# Mutating a nanobody against a helical face of lysozyme

A tryptophan is the largest residue on the face of this Pseudomonadota lysozyme that the nanobody covers. Around it, helices present a nonpolar patch of alanine, leucine and valine, with glutamate, histidine and lysine nearby.

Target sequence: MDWPINQAGVELLKQWEGCRLTAYQDIVGVWTIGWGRTTDVQEGDTCTQEQADEWLREELVGFRDAVLKACTKPPTPNELSALTVFAYNVGVRAMTQSTALRRHNNGDPEGCIEAMKWFNMAGGRVVKGLIARRHAEAVLYQA

Starting nanobody: DVQLQASGGGSVQAGGSLRLSCVASQNIDNFYVLGWYRQVPGSQRERVALILAKIEFYAGSVEGRFTISRDNAKNSIYLQMNNLKPEDSAVYYCRADGDSVYWGQGTQVTVSS

Co-folded model of the target and the binder:
């Protein structure tokens, strides 16, 4: 399977996202399967791991393309992958408007990862899981 | 509270090999980054090797010569260092990232020409 980001980025994203091969309802009752797919999902639906991965790959193409378009400084494979995983979590708009992207584009990799770590809140609270996730993405960015 | 105990350093002639070990006080599956760094006096610690999301990364200067590995049953990570060069001389520190960043105490590696 040809991933739009490198293997490290894929494995990092999978570490933080859950995958289920039988449809389930999320916290608001939306039918969900695989790595978070909701399109055309019904109770009782199943998929293979390969199908779940193909859906994720298709979704990641869009995220990678948006990140690549926003980068005026060409990113390395590790930088592109880290920024794509970051955008997947915080959203393309948040990433493209971020100080992190601006610092990347200005050739300031240490400043970029510092600004990425500012994205550590959910529901107005600092979340330990987001702190860890941002740190892991920062490690990939500079790997 | 996590403790990392590094060992296996020593003196070796250029071209030789050493294996570093680092034992963690808790299950190493609790960490999302495991790695080895090194430091020469007067410089910052530099990355030597790390495991992130099951993927190994190496500094260019050691790629092909050093291998990082882990043994979950022993709560240990290792650095196999082959074809050692004088520029590899440093204090080597293991690192584990979980709810915080933890460092071992360091082990000296000295490579003579």
């Amino acid at each position: 399977m040809d991933w739009p980001i490198n293997q490290a980025g894929v494995e990092l994203l999978k570490q933080w996202e859950g995958c289920r091969l039988t449809a389930y309802q999320d916290i608001v009752g939306v039918w969900t399967i695989g790595w978070g797919r909701t399109t055309d999902v019904q109770e009782g639906d199943t998929c293979t791991q390969e199908q779940a991965d193909e859906w994720l790959r298709e979704e990641l193409v869009g995220f990678r393309d948006a990140v690549l378009k926003a980068c005026t400084k060409p990113p390395t494979p590790n930088e592109l992958s880290a920024l794509t995983v970051f955008a997947y979590n915080v959203g393309v708009r948040a990433m493209t408007q971020s100080t992190a992207l601006r610092r990347h584009n200005n050739g300031d990799p240490e400043g970029c990862i510092e600004a990425m770590k500012w994205f550590n809140m959910a529901g107005g609270r600092v979340v330990k899981g987001l702190i860890a996730r941002r740190h892991a993405e920062a490690v990939l960015y500079q790997a | 509270d996590v403790q990392l105990q590094a060992s296996g350093g020593g003196s070796v002639q250029a071209g030789g090999s050493l294996r570093l070990s680092c034992v963690a006080s808790q299950n190493i599956d609790n960490f999302y980054v495991l790695g080895w760094y090194r430091q020469v006096p007067g410089s910052q610690r530099e990355r030597v090797a790390l495991i992130l999301a099951k993927i190994e990364f190496y500094a260019g200067s050691v790629e092909g010569r050093f291998t990082i590995s882990r043994d979950n049953a022993k709560n240990s990570i290792y650095l196999q260092m082959n074809n050692l060069k004088p520029e590899d001389s440093a204090v080597y520190y293991c690192r584990a990232d979980g709810d915080s960043v933890y460092w071992g105490q360091g082990t000296q590696v000295t490579v003579s020409s």

All structures and binding effects here are computed, and only experiments could confirm them. Numbering is sequential along each chain and follows no antibody scheme. Mutated residues always belong to the nanobody, whose binding loops are CDR1, CDR2 and CDR3.

## Tyr32 to Ile, Ile55 to Val, Phe57 to Gln, Val101 to Phe

Tyr32 in CDR1 rests against target Trp16, Ala132, His135 and Ala136. In CDR2, Ile55 meets target Gln7, Ala8 and Glu11, and Phe57 covers Ala8, Leu140 and Ala143. Val101 in CDR3 grazes target His135.

The variant is predicted to bind far worse than the start. No reliable pose emerges, so lost aromatic packing is only a possible cause.

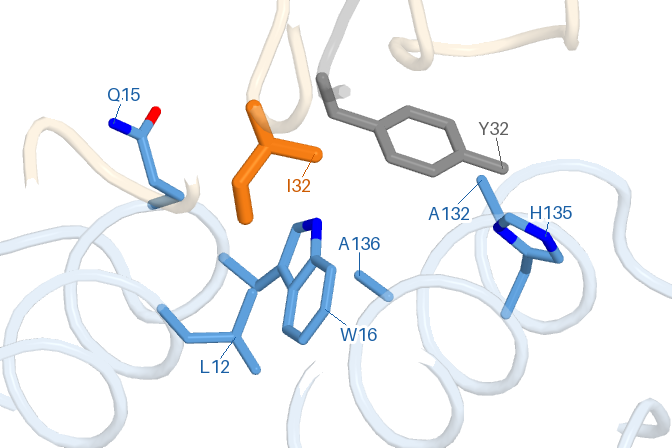
Tyr32 to Ile, with the old side chain gray, the new one orange, and target residues including Trp16 and His135 blue. These views use one predicted model apiece and draw its polar contacts as dashes; some don't hold up in repeat predictions, and the text doesn't count them.

## Ala53 to Val, Val101 to Pro

Ala53 in CDR2 lies against target Glu11 and Leu12, while Val101 skims His135. Predicted binding is essentially unchanged, and the starting design stays. Val53 trades target Glu11 for Gln15, Pro101 makes no lasting contact, and nanobody Tyr32 gains a hydrogen bond to the backbone of target Ala132.

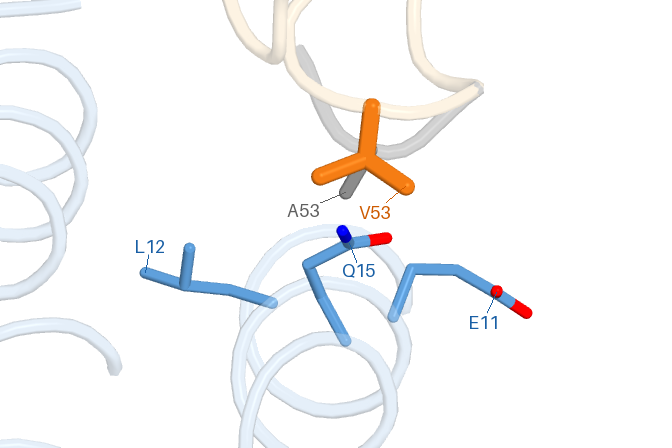
Ala53 to Val beside target Glu11, Leu12 and Gln15.

## Leu52 to Val, Val101 to Leu

Leu52 in CDR2 sits on target Ala136, Val139 and Leu140, and Val101 lightly touches His135. The pair is computed to be strongly unfavorable and is dropped. Valine may be too short for this nonpolar patch, but there is no dependable pose to check.

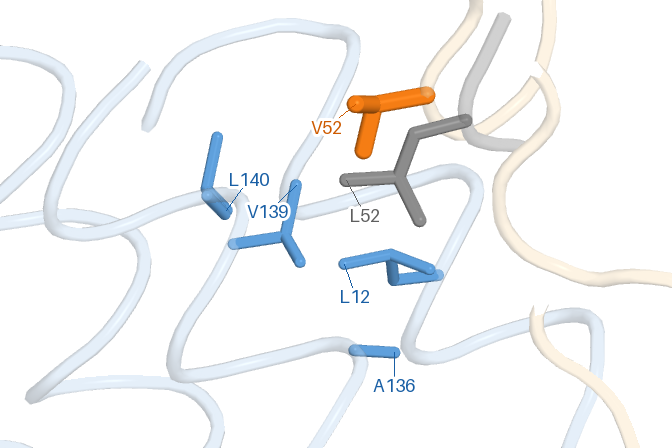
Leu52 to Val near target Leu12, Ala136, Val139 and Leu140.

## Leu52 to Ile, Ala53 to Val

Leu52 contacts target Ala136, Val139 and Leu140, while its neighbor Ala53 contacts Glu11 and Leu12. This variant is predicted to bind more tightly and becomes the best design so far.

Ile52 bridges two target helices, touching Ala8 and Leu12 on one and Val139 and Leu140 on the other. Val53 adds target Gln15. Nanobody Tyr32 gains a hydrogen bond to target Trp16, while nanobody Asp97 loses one to His135. The branched side chains plausibly fit this surface more snugly, though neither is tested alone.

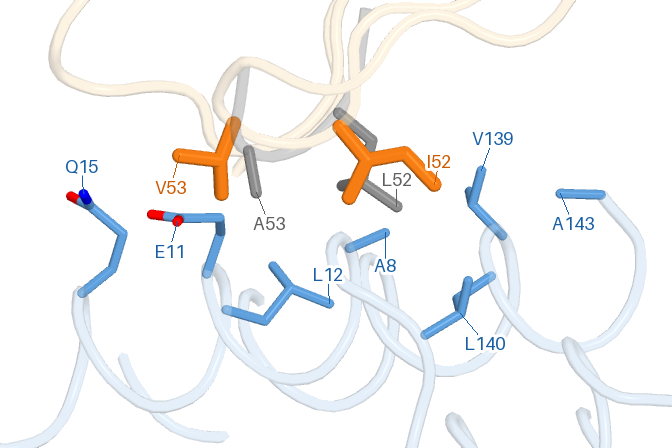
Leu52 to Ile and Ala53 to Val among target Ala8, Leu12, Gln15, Val139 and Leu140.

## Tyr32 to Ile, Val53 to Met

Tyr32 now spans target Leu12, Gln15, Trp16, Ala132 and Ala136, and Val53 meets Glu11, Leu12 and Gln15. Much weaker binding is predicted, so neither mutation is kept.

Met53 retains the same partners, but Ile32 reaches only target Gln15 and Trp16, with no hydrogen bond. Nanobody Lys54 also loses its salt bridge to target Glu11. Either loss could contribute.

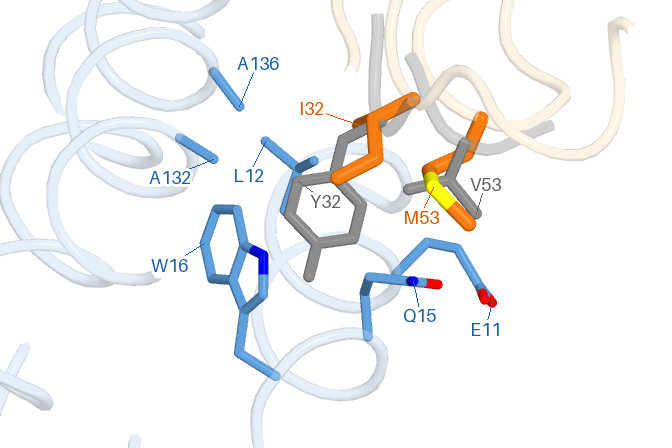
Tyr32 to Ile and Val53 to Met near target Glu11, Gln15 and Trp16.

## Tyr32 to Ala, Ile52 to Val

Tyr32 covers the area around target Trp16, and Ile52 links the two helices. The variant is predicted to bind worse and is set aside. Both smaller side chains only brush the target, which suggests that they leave the interface underfilled.

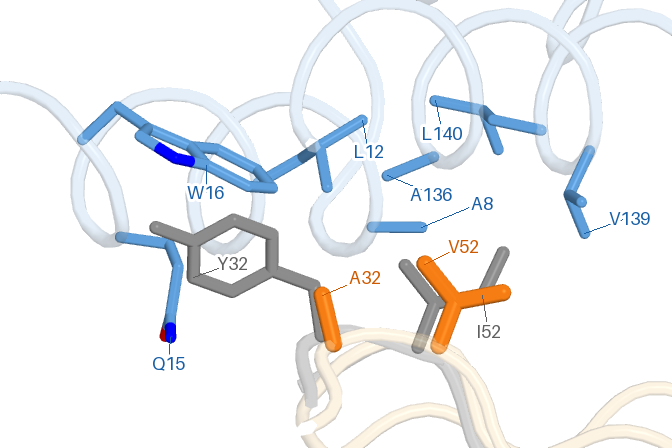
Tyr32 to Ala and Ile52 to Val facing target Leu12, Trp16, Ala136 and Val139.

## Lys54 to His, Asp99 to Met, Ser100 to Glu

Lys54 in CDR2 forms a salt bridge with target Glu11. In CDR3, Asp99 forms another with target Lys128, and Ser100 grazes His135. Together the mutations are computed to be unfavorable, and none is retained.

His54 and Met99 still touch the same partners, but both salt bridges disappear, and Glu100 finds no stable contact. The lost charge pairing may matter, as may the loss of nanobody Tyr32's hydrogen bond to target Trp16.

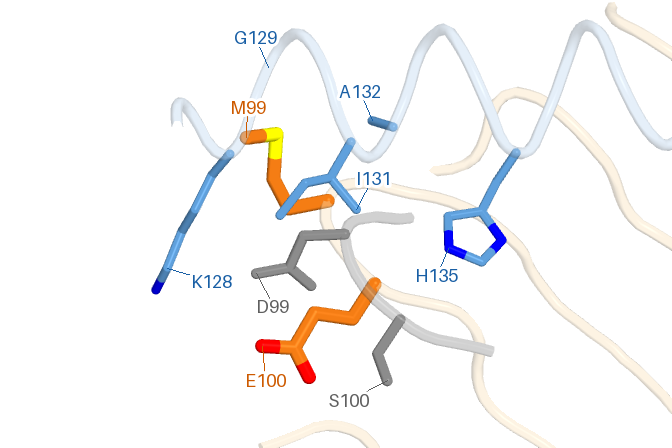
Asp99 to Met and Ser100 to Glu near target Lys128, Ile131 and His135.

## Tyr32 to Pro, Ile55 to Val

Tyr32 hydrogen-bonds to target Trp16 within its broad footprint, and Ile55 touches Gln7, Ala8 and Glu11. This pair is predicted to bind better, and both mutations carry forward.

Pro32 keeps target Trp16 and Ala136, while Val55 keeps Gln7 and Ala8. The shrinking contacts do not explain the gain. Proline restricts the backbone and might hold CDR1 in a suitable shape.

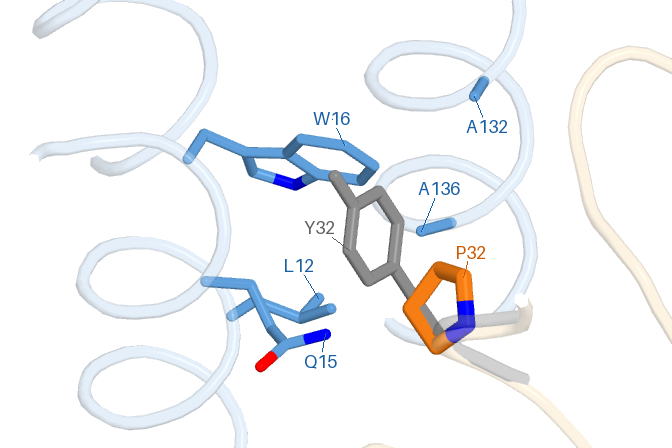
Tyr32 to Pro beside target Gln15, Trp16 and Ala136.

## Lys54 to Ser, Val101 to Pro

Lys54 pairs with target Glu11, and Val101 just reaches His135. The change is computed to be about neutral, leaving the best design so far in place. Pro101 has no lasting contact. Ser54 hydrogen-bonds to target Glu11 through both backbone and side chain, perhaps compensating for the salt bridge.

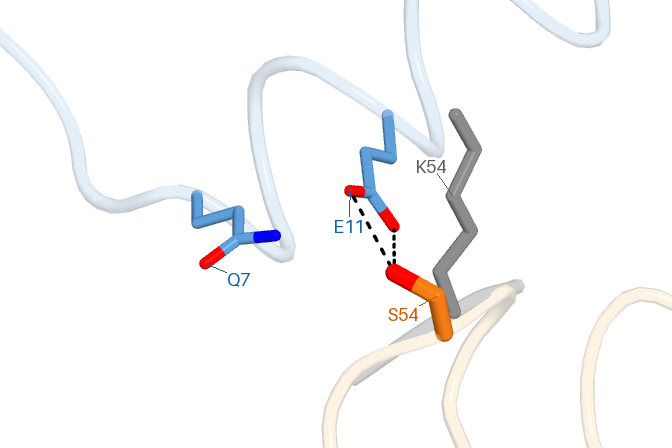
Lys54 to Ser with target Gln7 and Glu11.

## Pro32 to Tyr, Ile52 to Leu, Val55 to Ile, Asp97 to Thr

Pro32 touches target Trp16 and Ala136, Ile52 meets Leu12, Val139 and Leu140, and Val55 meets Gln7 and Ala8. Asp97 in CDR3 skims target Val139.

The variant is predicted to bind far more weakly and is discarded. It cannot be placed reliably, and the effect of Thr97 cannot be separated from the three reversions.

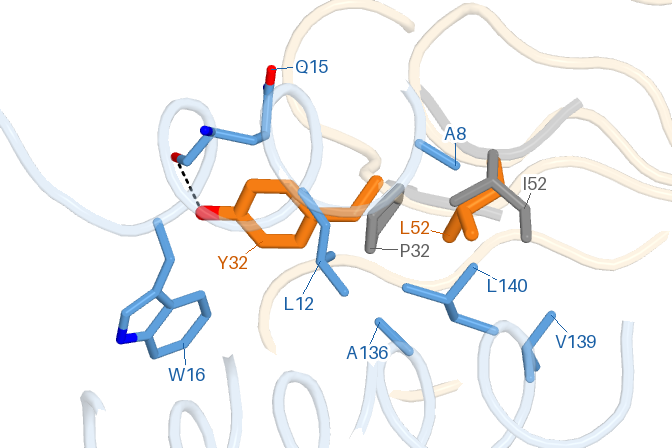
Pro32 to Tyr and Ile52 to Leu near target Ala8, Leu12, Trp16 and Val139.

## Pro32 to Tyr, Ile52 to Leu

Pro32 again starts against target Trp16 and Ala136, and Ile52 against Leu12, Val139 and Leu140. Reverting these two is computed to be unfavorable, so proline and isoleucine stay.

Tyr32 adds target Ala132 and His135, but Leu52 loses Leu12. Bridging the helices may be worth more than a broad footprint at position 32.

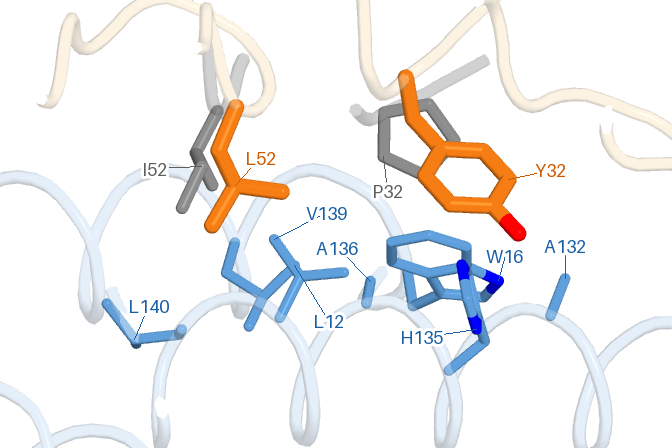
Pro32 to Tyr and Ile52 to Leu with target Leu12, Trp16, His135 and Leu140.

## Leu34 to Ala, Lys54 to Ser, Asp99 to Trp

Leu34 in CDR1 has no persistent target contact. Lys54 pairs with target Glu11, and Asp99 lies against Lys128 and Ile131. Tighter binding is predicted, making this the best design so far.

Ser54 again hydrogen-bonds to target Glu11, Trp99 leans on Lys128, and Ala34 stays off the interface. In CDR1, the Asn30 backbone gains a hydrogen bond to target Gln15, and Pro32 reaches Leu12. That loop may settle differently, but no single mutation can take the credit.

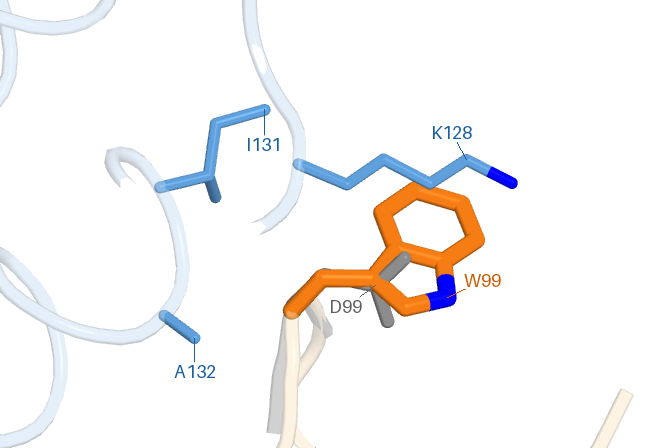
Asp99 to Trp beside target Lys128, Ile131 and Ala132.

## Phe31 to Val, Val53 to Leu, Val55 to Tyr, Asp97 to Gly

Phe31 in CDR1 brushes target Gln15, and Asp97 brushes Val139. Val53 sits on target Glu11 and Leu12, and Val55 on Gln7 and Ala8.

This variant is predicted to bind much worse and is not kept. Larger CDR2 side chains might crowd the helix, although no trustworthy pose confirms it.

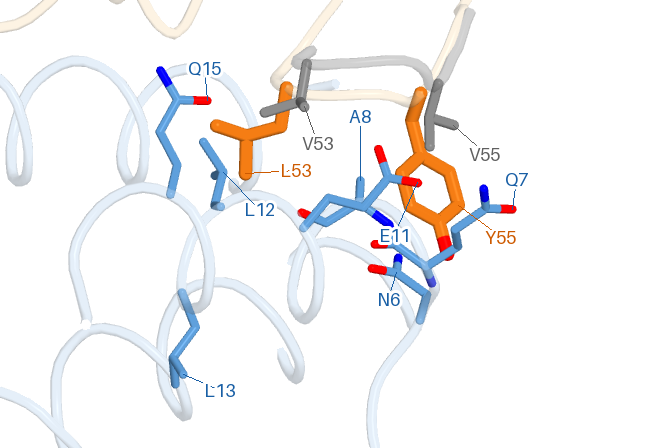
Val55 to Tyr and Val53 to Leu, laid onto the earlier design's pose, near target Gln7, Ala8, Glu11 and Leu12.

## Glu56 to Pro, Gly98 to Arg, Trp99 to Asp, Ser100 to Arg

Glu56 in CDR2 makes no regular target contact. In CDR3, Gly98 grazes target Ala132 and His135, Trp99 rests on Lys128, and Ser100 skims His135. The combination is computed to be favorable, and all four mutations carry forward.

Asp99 touches target Ile131, Arg98 remains marginal, and neither Pro56 nor Arg100 holds a contact. These contacts leave the gain unexplained; loop shape or overall charge may contribute.

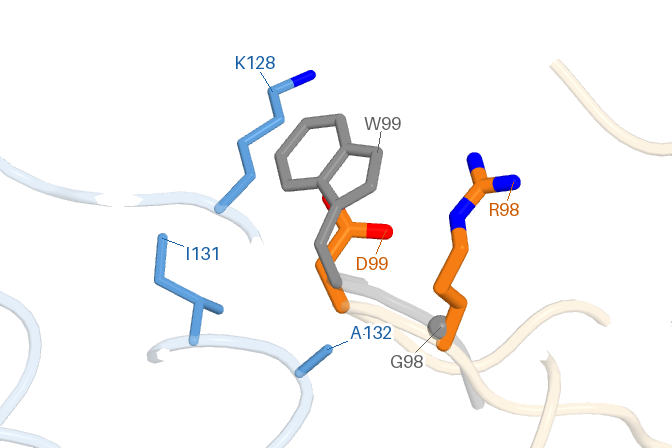
Trp99 to Asp and Gly98 to Arg near target Lys128, Ile131 and Ala132.

## Pro32 to Ala, Asp97 to Thr

Pro32 now lies against target Gln15 and Ala136, and Asp97 hydrogen-bonds to His135. The variant is predicted to bind far more weakly and is dropped.

Ala32 makes only glancing contacts, and Thr97 touches target His135 without the hydrogen bond. A looser CDR1, the missing carboxylate, or both could be responsible.

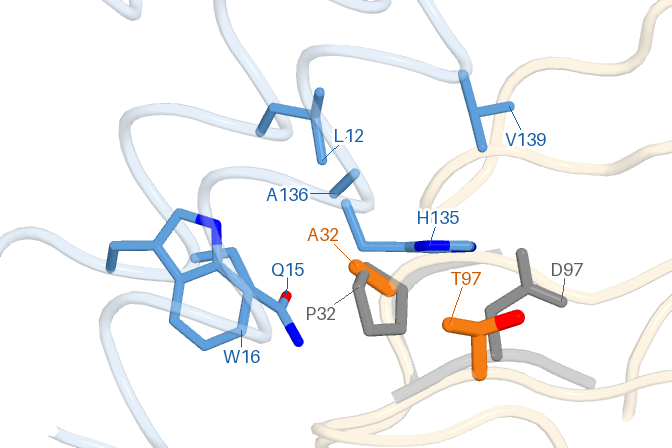
Pro32 to Ala and Asp97 to Thr with target Gln15, Trp16, His135 and Ala136.

## Leu50 to Asn, Val53 to Ile, Asp97 to Asn

Leu50 in CDR2 lightly touches target Val139, Val53 meets Glu11 and Leu12, and Asp97 bonds to His135. These mutations are computed to be strongly unfavorable, and none is adopted.

Asn50 puts a polar amide against nonpolar target Val139, Ile53 trades Leu12 for Gln15, and Asn97 loses the His135 hydrogen bond. Each is a plausible cost.

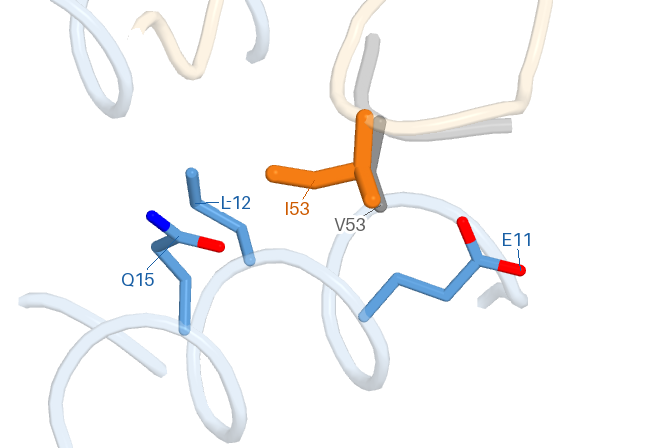
Val53 to Ile beside target Glu11, Leu12 and Gln15.

## The final design and what the target favors

The best design overall carries Tyr32 to Pro, Leu34 to Ala, Leu52 to Ile, Ala53 to Val, Lys54 to Ser, Ile55 to Val, Glu56 to Pro, Gly98 to Arg and Ser100 to Arg. It is predicted to bind far better than the start, with a confidently modelled interface.

Final nanobody: DVQLQASGGGSVQAGGSLRLSCVASQNIDNFPVAGWYRQVPGSQRERVALIIVSVPFYAGSVEGRFTISRDNAKNSIYLQMNNLKPEDSAVYYCRADRDRVYWGQGTQVTVSS

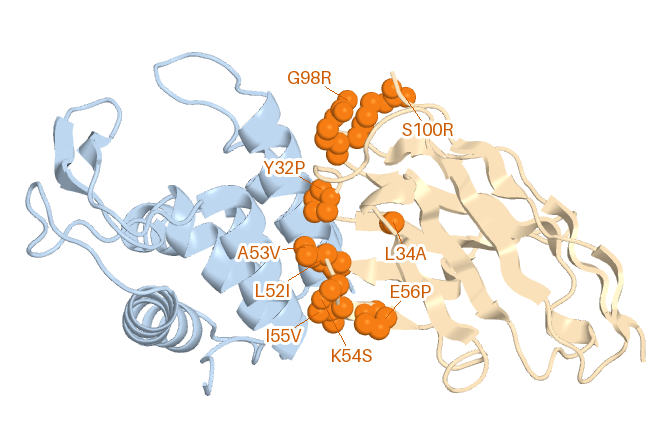
The final complex, with the target pale blue, the nanobody pale orange, and side chains that differ from the start as orange spheres.

The predictions favor compact nonpolar side chains in CDR2: Ile52 across target Ala8, Leu12, Val139 and Leu140, Val53 on Glu11 and Leu12, and Val55 on Gln7 and Ala8. Nanobody Phe57 covers target Ala8 and Ala143, while Pro32 and Val33 in CDR1 meet target Ala136.

Around this core, the models favor polar partners. Serine or lysine at nanobody position 54 suits target Glu11, Asp97 pairs with target His135, and framework Arg47 hydrogen-bonds to the backbone of target Ala143.

The predictions disfavor variants with alanine or isoleucine at 32, valine at 52, anything larger than valine at 53, or a replacement for Asp97. Every variant combines mutations, so these preferences for individual positions remain inferences.